The target is pyridoxamine 5'-phosphate oxidase from Microbacteriaceae.

Target sequence: MNPLSAALPEAEWSPQGPVLELPDDQSWERLRERSLGHLGVSVDGQPEIYPVNYVCDRQTVLFRTAAGEKLRDLMINRRVAFEVDAEVENGTWSVVVSGRASVLPEEPPLSVELRDSMPPWIPTQEAIWVCIVAEHIRGRQFEHHLPIGRI

Starting minibinder sequence: DKEAEEEAEIVPALAPELKEELERLLRELRASDDDDEEVRRDLFYARAMLDMVEDAEQTIKGMPASEDLDEDELQEMLEELNAIKAVLKAIVIN

Here is the predicted structure of the unmutated complex.
């Protein structure tokens, strides 16, 4: 056995370390623990990314927005991606939901707990609610094993 | 690769146990009062899912057969969506 190989087996996995695929239920748990995500839309092949404050209930992502470019894009192309990531003790996880967005005619029936978890709505415009129903969810965890931190 | 991921995400791949979960929900709702706040939330999410399934169905109906997805595969996807849709319609009518 090569002594150098035995000495550094974990350091040679990748610049980012090993990748763990998360089961769907764990991916949903990660989403329920956070409140800021990134909405990806595409209109005529042009991708756009918007930060949104969201809540997750069942297999649905819900957020508020004011009228504007983001809402206009969603009315043209309902197919969206939604991503959340976070750093944890020894790595980073990322969850992506692929699904379809709908502009809601009124506030969704959120539990008191979920409503209270959201920041107050500050803008003078009335809040417009959007839901994303998931078609697919994929969670991954990237472990950071490298002492030099190069990834 | 990115092209392969995009093709998989174009066509929804619903969890195989989803229909059974929805059928369980339907039984629970038939035993419940429609005034219950939890029932109202369940109906909201069922309507949202029905809307998504109907939109996905239209996407598939507009797709031409190809080397990656032949006519039989497209038809199987439509049959899966139709089965899910039937349970969802029963839920939202209940």
């Amino acid at each position: 056995m090569n002594p150098l190989s035995a000495a550094l087996p974990e350091a040679e996995w990748s610049p980012q370390g090993p990748v763990l695929e998360l089961p769907d239920d764990q991916s949903w748990e990660r989403l329920r623990e956070r409140s800021l995500g990134h909405l990806g839309v595409s209109v005529d092949g042009q991708p756009e990314i918007y930060p949104v404050n969201y809540v997750c209930d069942r297999q649905t992502v819900l957020f508020r927005t004011a009228a504007g470019e983001k809402l206009r894009d969603l009315m043209i192309n309902r197919r969206v991606a939604f991503e959340v990531d976070a750093e944890v003790e020894n790595g980073t996880w990322s969850v992506v939901v692929s699904g379809r967005a709908s502009v809601l005619p009124e506030e969704p029936p959120l539990s008191v707990e979920l409503r209270d978890s959201m920041p107050p709505w500050i803008p003078t415009q009335e809040a417009i609610w959007v839901c994303i129903v998931a078609e697919h969810i994929r969670g991954r965890q990237f472990e950071h094993h490298l002492p030099i931190g190069r990834i | 690769d990115k092209e392969a991921e995009e093709e998989a995400e174009i066509v929804p791949a619903l969890a195989p146990e989803l229909k059974e979960e929805l059928e369980r929900l339907l039984r629970e709702l038939r035993a419940s009062d429609d005034d219950d706040e939890e029932v109202r939330r369940d109906l909201f999410y069922a309507r949202a899912m029905l809307d998504m399934v109907e939109d996905a169905e239209q996407t598939i109906k507009g797709m031409p057969a190809s080397e990656d997805l032949d006519e039989d595969e497209l038809q199987e996807m439509l049959e899966e969506l139709n089965a899910i849709k039937a349970v969802l319609k029963a839920i939202v009518i209940n």

All structures and binding effects described here are predicted by computation, and none should be taken as an experimental result.

The paired replacements E38Q and R41F seem to help predicted binding. In the binder's second helix, Arg41 sat close to the like-charged target Arg58, whereas Phe41 lies against target Asp57, Arg58, Leu62 and Leu110. Gln38 gives up a salt bridge with target Arg58 for a hydrogen bond to Asp57. Relieving repulsion and adding nonpolar contact may explain the gain, though the two effects are not separated. This mutant becomes the parent sequence.

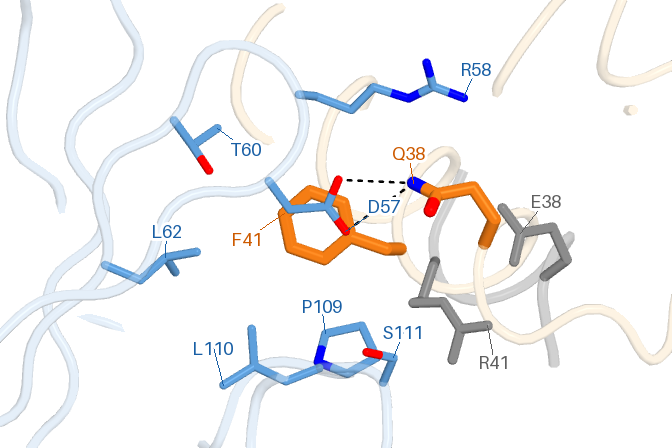
R41F and E38Q near target Asp57, Arg58 and Leu62, with old side chains in gray, new ones in orange and target residues in blue. In every panel, a dashed line is a polar contact in that particular model; the discussion ignores those that don't recur across predictions.

With E6A, E21R and D42I, affinity is expected to fall sharply, and no reliable binding arrangement emerges. Binder Glu6 only grazed target Arg79, but Glu21 hydrogen-bonded to target Gln59 and Asp42 formed a salt bridge with target Arg58. Isoleucine cannot make that bridge, and the new arginine brings positive charge to the same region; either could be responsible. The parent sequence is kept.

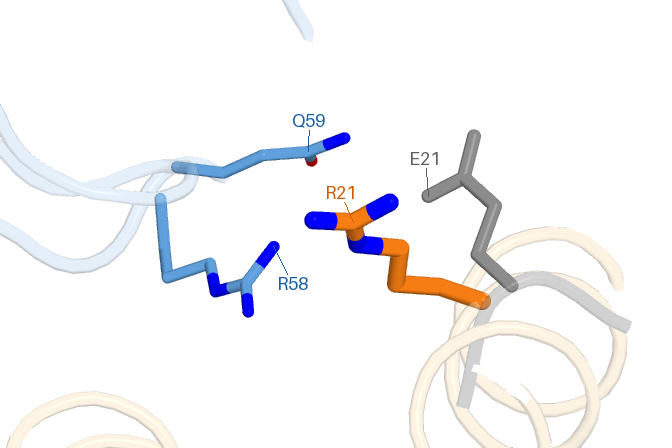
E21R near target Arg58 and Gln59, with the mutant laid onto the parent's pose.

As for I10F, Q38E and M49A, the mutant is predicted to bind far more loosely, with its placement uncertain. Binder Ile10 touched target Arg79 and Glu135, and Met49 touched target Val133, which alanine may be too short to reach. Glu38 would put an acid beside target Asp57, but the starting design accommodated it, so it is doubtful as the sole cause. None is retained.

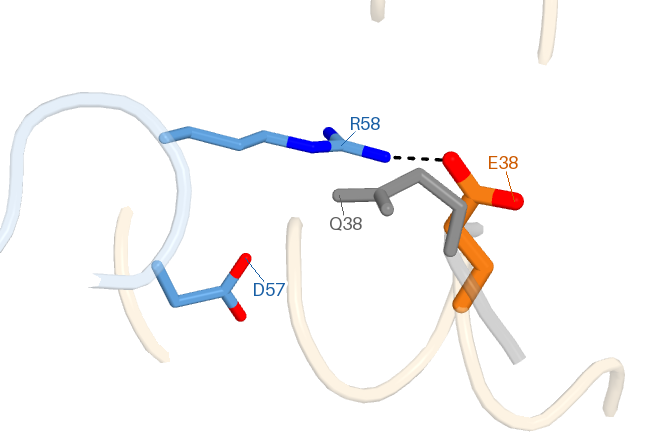
Q38E near target Asp57 and Arg58.

The F44I mutant's computed affinity is apparently much lower than that of the parent sequence, and it finds no dependable position on the target. Phe44, in the binder's second helix, rested among target Leu62, Leu104, Pro108, Pro109 and Cys131. Isoleucine is also hydrophobic, but probably lacks the reach and flat face to cover this patch. Phe44 stays.

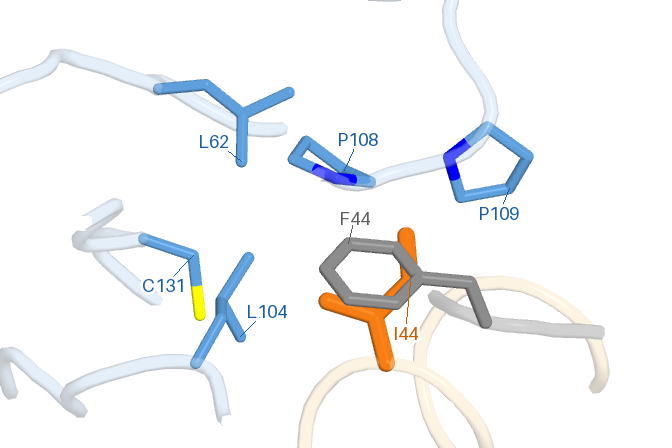
F44I among target Leu62, Leu104, Pro108, Pro109 and Cys131.

Judged against the parent sequence, the mutant carrying I10Y, P16R and M52I has a firmer modelled hold. The binder shifts, and Ile52 meets target Ala101 and Ser102 as well as Arg100 and Val133, leaving the Glu135 contact that methionine made. Tyr10 keeps target Arg79, while binder position 16 has no lasting contact before or after. Binder Leu14 and Glu17 now reach target Arg100 and Glu135, respectively, and Gln38 switches its hydrogen bond to target Arg58. A closer fit of the first helix may contribute. All three replacements enter the parent sequence.

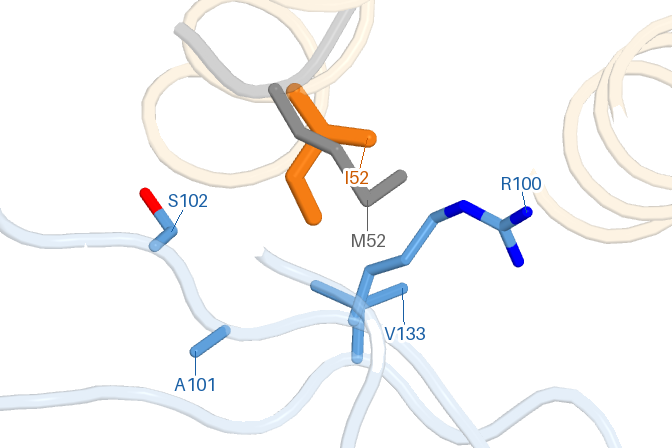
M52I beside target Arg100, Ala101, Ser102 and Val133, with the old binder laid onto the new pose.

In silico, L14F, Q38R and D55S should greatly lower affinity. Binder Phe14 keeps leucine's contact with target Arg100, but Arg38 exchanges a hydrogen bond to target Arg58 for a like-charge encounter. Ser55 scarcely reaches target Arg78, against which aspartate lay. Both latter replacements make the binder more positive near target arginines, a plausible cause. The mutant is discarded.

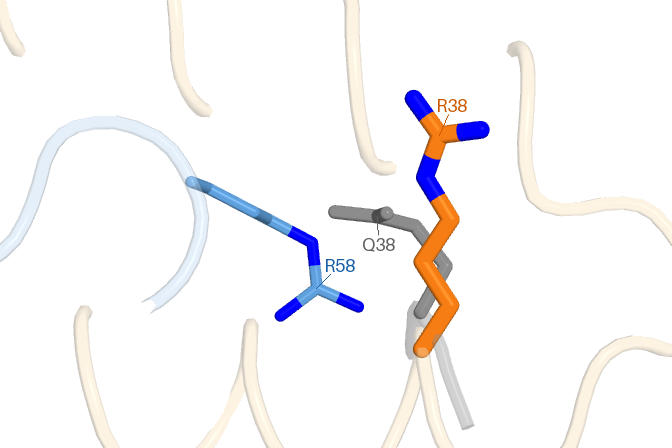
Q38R beside target Arg58.

The I52S replacement seems to hurt predicted binding badly, leaving the binder's placement unresolved. Binder Ile52 covered target Arg100, Ala101, Ser102 and Val133. Since methionine also supported a complex, this site probably needs nonpolar bulk that a small, polar serine cannot supply. Ile52 is kept.

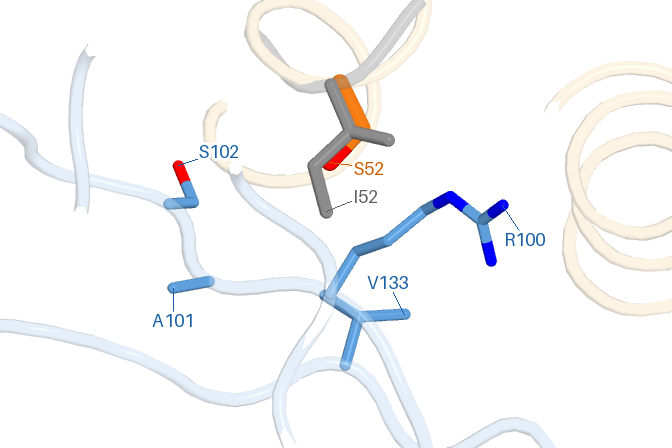
I52S near target Arg100, Ala101, Ser102 and Val133, with the mutant laid onto the parent's pose.

With E17V, affinity is predicted to increase. Position 17, in the binder's first helix, touches target Glu135 both before and after, and no new contact appears. The benefit may come from removing a negative charge beside that glutamate while preserving the packing. Val17 joins the parent sequence.

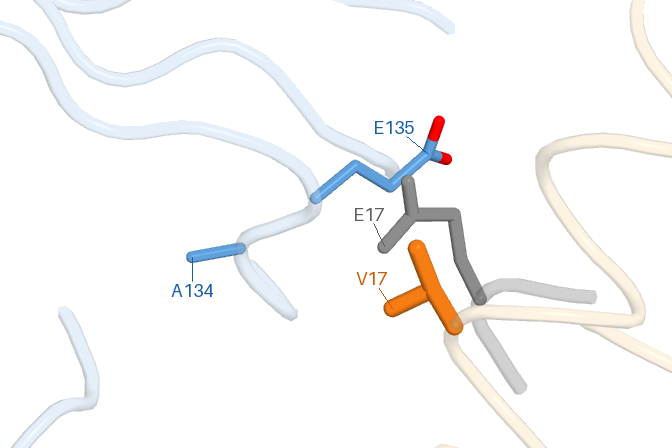
E17V beside target Ala134 and Glu135.

As for A48E and D51E, the mutant is expected to bind much more loosely, and it adopts a different pose. Binder Ala48 touched target Cys131 and hydrogen-bonded through backbone to Ser102, while Asp51 engaged target Arg78, Ser102, Leu104 and the Val103 backbone. Both glutamates form salt bridges with target Arg78, and Glu48 reaches Ser102 and Val133, but Glu51 loses aspartate's other contacts. Longer side chains may not fit where the helix runs so close to the target strand. Neither is adopted.

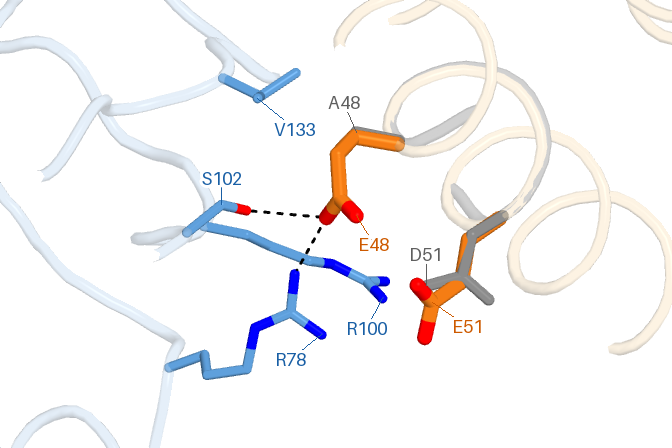
A48E and D51E near target Arg78, Arg100, Ser102 and Val133, with the old binder laid onto the new pose.

Combining F41W with A48E apparently gives a far lower computed affinity than that of the parent sequence. The pose again differs: binder Trp41 keeps target Thr60 but leaves Asp57 and Arg58 for Leu104, Pro109 and Cys131. Glu48 repeats its contacts from the preceding mutant, and this shared replacement is the natural suspect. The parent sequence stands.

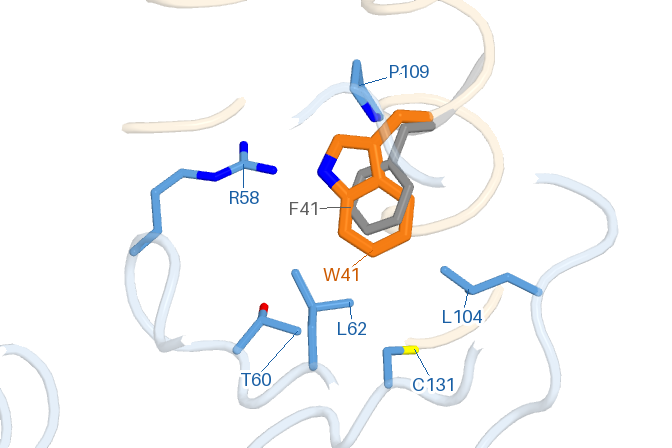
F41W near target Thr60, Leu104, Pro109 and Cys131, with the old binder laid onto the new pose.

Judged against the parent sequence, the mutant with D1S and F41W has a predicted hold neither appreciably firmer nor looser. The binder's first residue stays clear of the target. Trp41 retains target Asp57, Arg58 and Thr60 and adds Leu62 and Pro109, but neighbouring binder Gln38, Phe44 and Tyr45 give up some contact, perhaps cancelling the gain. Neither is carried forward.

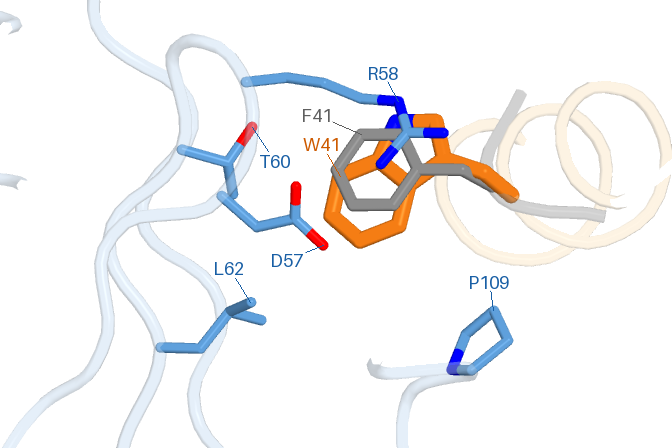
F41W beside target Asp57, Arg58, Thr60, Leu62 and Pro109.

In silico, E9D, E21T and L22T should scarcely alter affinity. These positions in the binder's first helix make no persistent target contact in either form, which probably explains their tolerance. Added contacts from binder Tyr45 to target Cys131 and from Met49 to target Val133 bring no evident benefit. The parent sequence is unchanged.

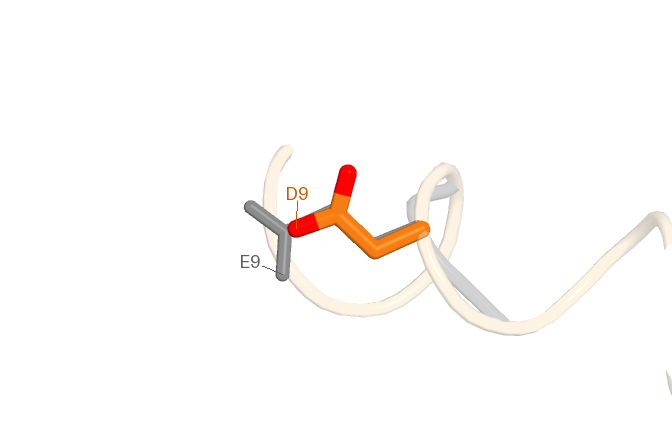
E9D, with no target residue near enough to be drawn.

The F41W replacement alone seems to do essentially nothing to predicted binding. The larger ring again reaches target Leu62 and Pro109, while binder Ala48 and Asp51 lose their hydrogen bonds to target Ser102. Tryptophan is thus tolerated, which points to A48E as the main liability when the two were combined. Phe41 stays.

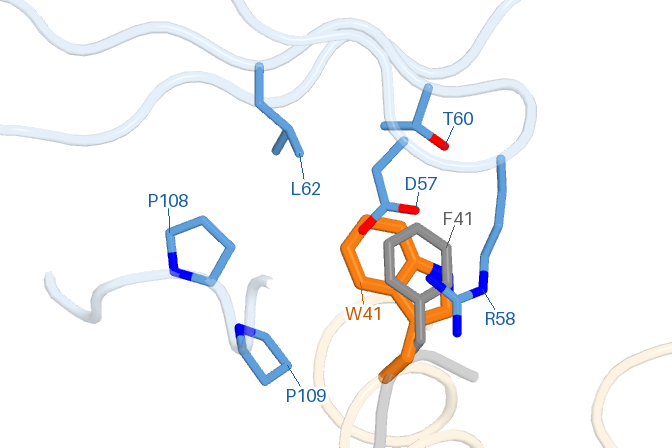
F41W near target Asp57, Arg58, Thr60, Leu62, Pro108 and Pro109.

With E28D and A56N, affinity is expected to decrease steeply. Binder position 28 remains away from the target, and Asn56 gains a hydrogen bond to target Arg100 that alanine lacked. The contacts do not explain the loss. Both new residues favor helices less than those they replace, so the binder's own fold may suffer. Both are dropped.

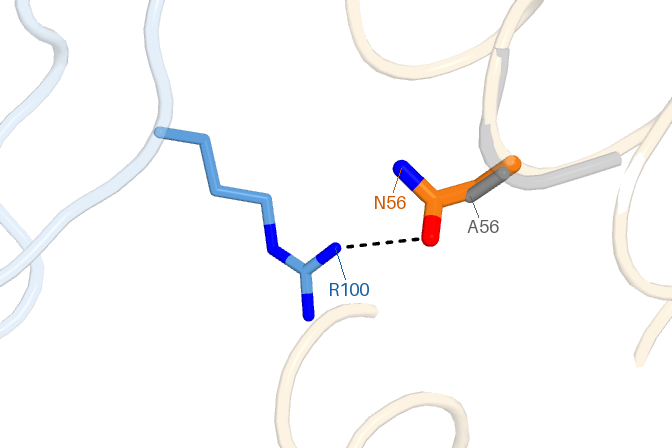
A56N beside target Arg100.

As for E20S and F41W, the mutant is predicted to bind much like the parent sequence. Binder position 20 has no sustained target contact, and Trp41 repeats its exchange, adding target Leu62 and Pro109 as hydrogen bonds to Ser102 lapse elsewhere. The mutant is not taken forward.

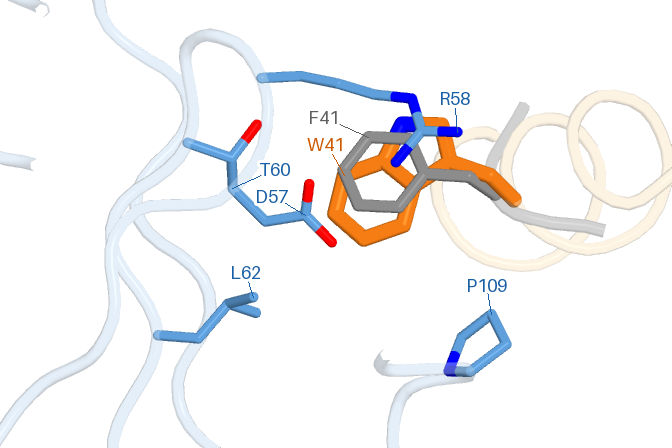
F41W against target Asp57, Arg58, Thr60, Leu62 and Pro109.

The mutant with E7D and L14R apparently has a much lower computed affinity than the parent sequence. Binder Glu7 formed salt bridges with target Arg79 and Arg100, which the shorter aspartate does not make. Arg14 abandons target Arg100, possibly through repulsion, and just brushes His136. Binder Tyr10 and Val17 also lose contact, suggesting that the first helix loosens. The parent sequence is kept.

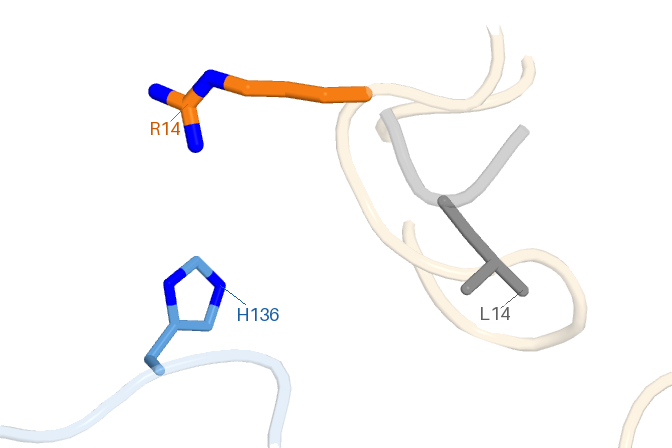
L14R near target His136, with the old binder laid onto the new pose.

Judged against the parent sequence, the mutant with L14A, E20S and Y45I has a looser modelled hold. Binder Ala14 still touches target Arg100, and Ser20 remains out of contact, but Ile45 keeps only target Thr60, whereas tyrosine also reached Val133. Binder Glu7 and Tyr10 lose target Arg79. The smaller side chains at 14 and 45 may support the interface less well. None is retained.

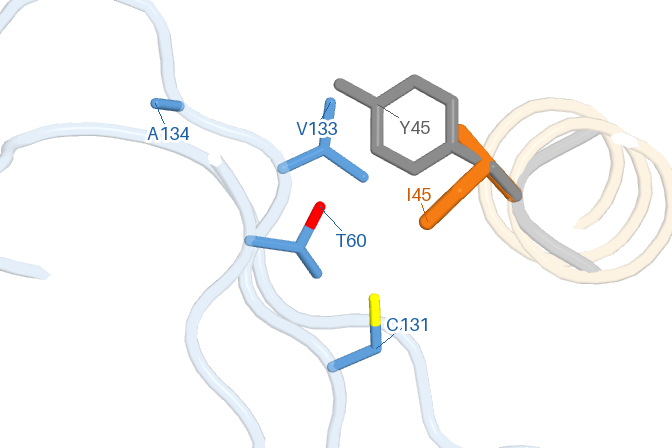
Y45I near target Thr60, Cys131, Val133 and Ala134.

In silico, V92I should leave affinity about the same. Neither side chain at this position in the binder's third helix engages the target, so little effect from an extra methylene is unsurprising. Val92 stays.

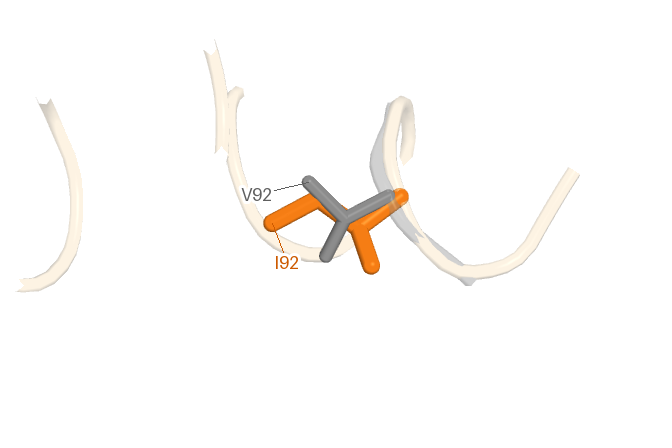
V92I, with no target residue within drawing range.

The best design overall carries I10Y, P16R, E17V, E38Q, R41F and M52I. It is predicted to bind far better than the starting design, through a confidently modelled interface.

Final sequence: DKEAEEEAEYVPALARVLKEELERLLRELRASDDDDEQVRFDLFYARAMLDIVEDAEQTIKGMPASEDLDEDELQEMLEELNAIKAVLKAIVIN

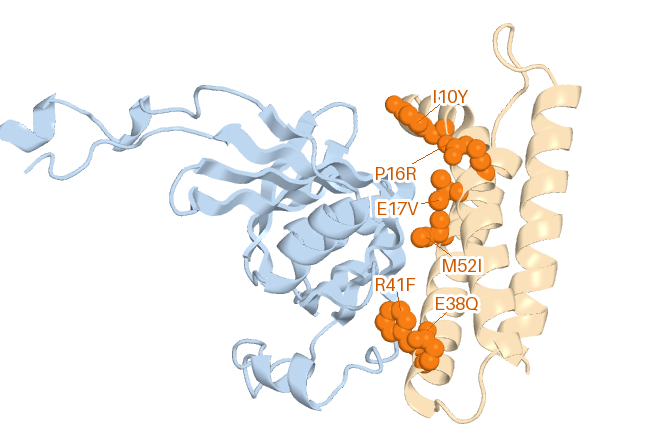
The final complex, with the target in pale blue, the binder in pale orange and side chains that differ from the start as orange spheres.

The predictions favor a second helix that lays nonpolar side chains across the target's strands. Binder Phe44, over target Leu62, Leu104, Pro108, Pro109 and Cys131, and Ile52, over target Arg100 to Ser102 and Val133, have the clearest support; isoleucine at 44 and serine at 52 are strongly disfavored. Binder position 41 accepts either phenylalanine or tryptophan near target Arg58 and Thr60. Evidence from combined replacements also supports Tyr45 and a small residue at binder position 48.

Around this core, the predictions favor matching the target's charges: binder Asp51 and Asp55 beside target Arg78, Glu7 reaching target Arg79 and Arg100, and uncharged Gln38, Leu14 and Val17 against target Arg58, Arg100 and Glu135, respectively. They caution against placing like charges together, changing the length of well-placed acidic side chains, or assuming that an added salt bridge or hydrogen bond will raise predicted affinity.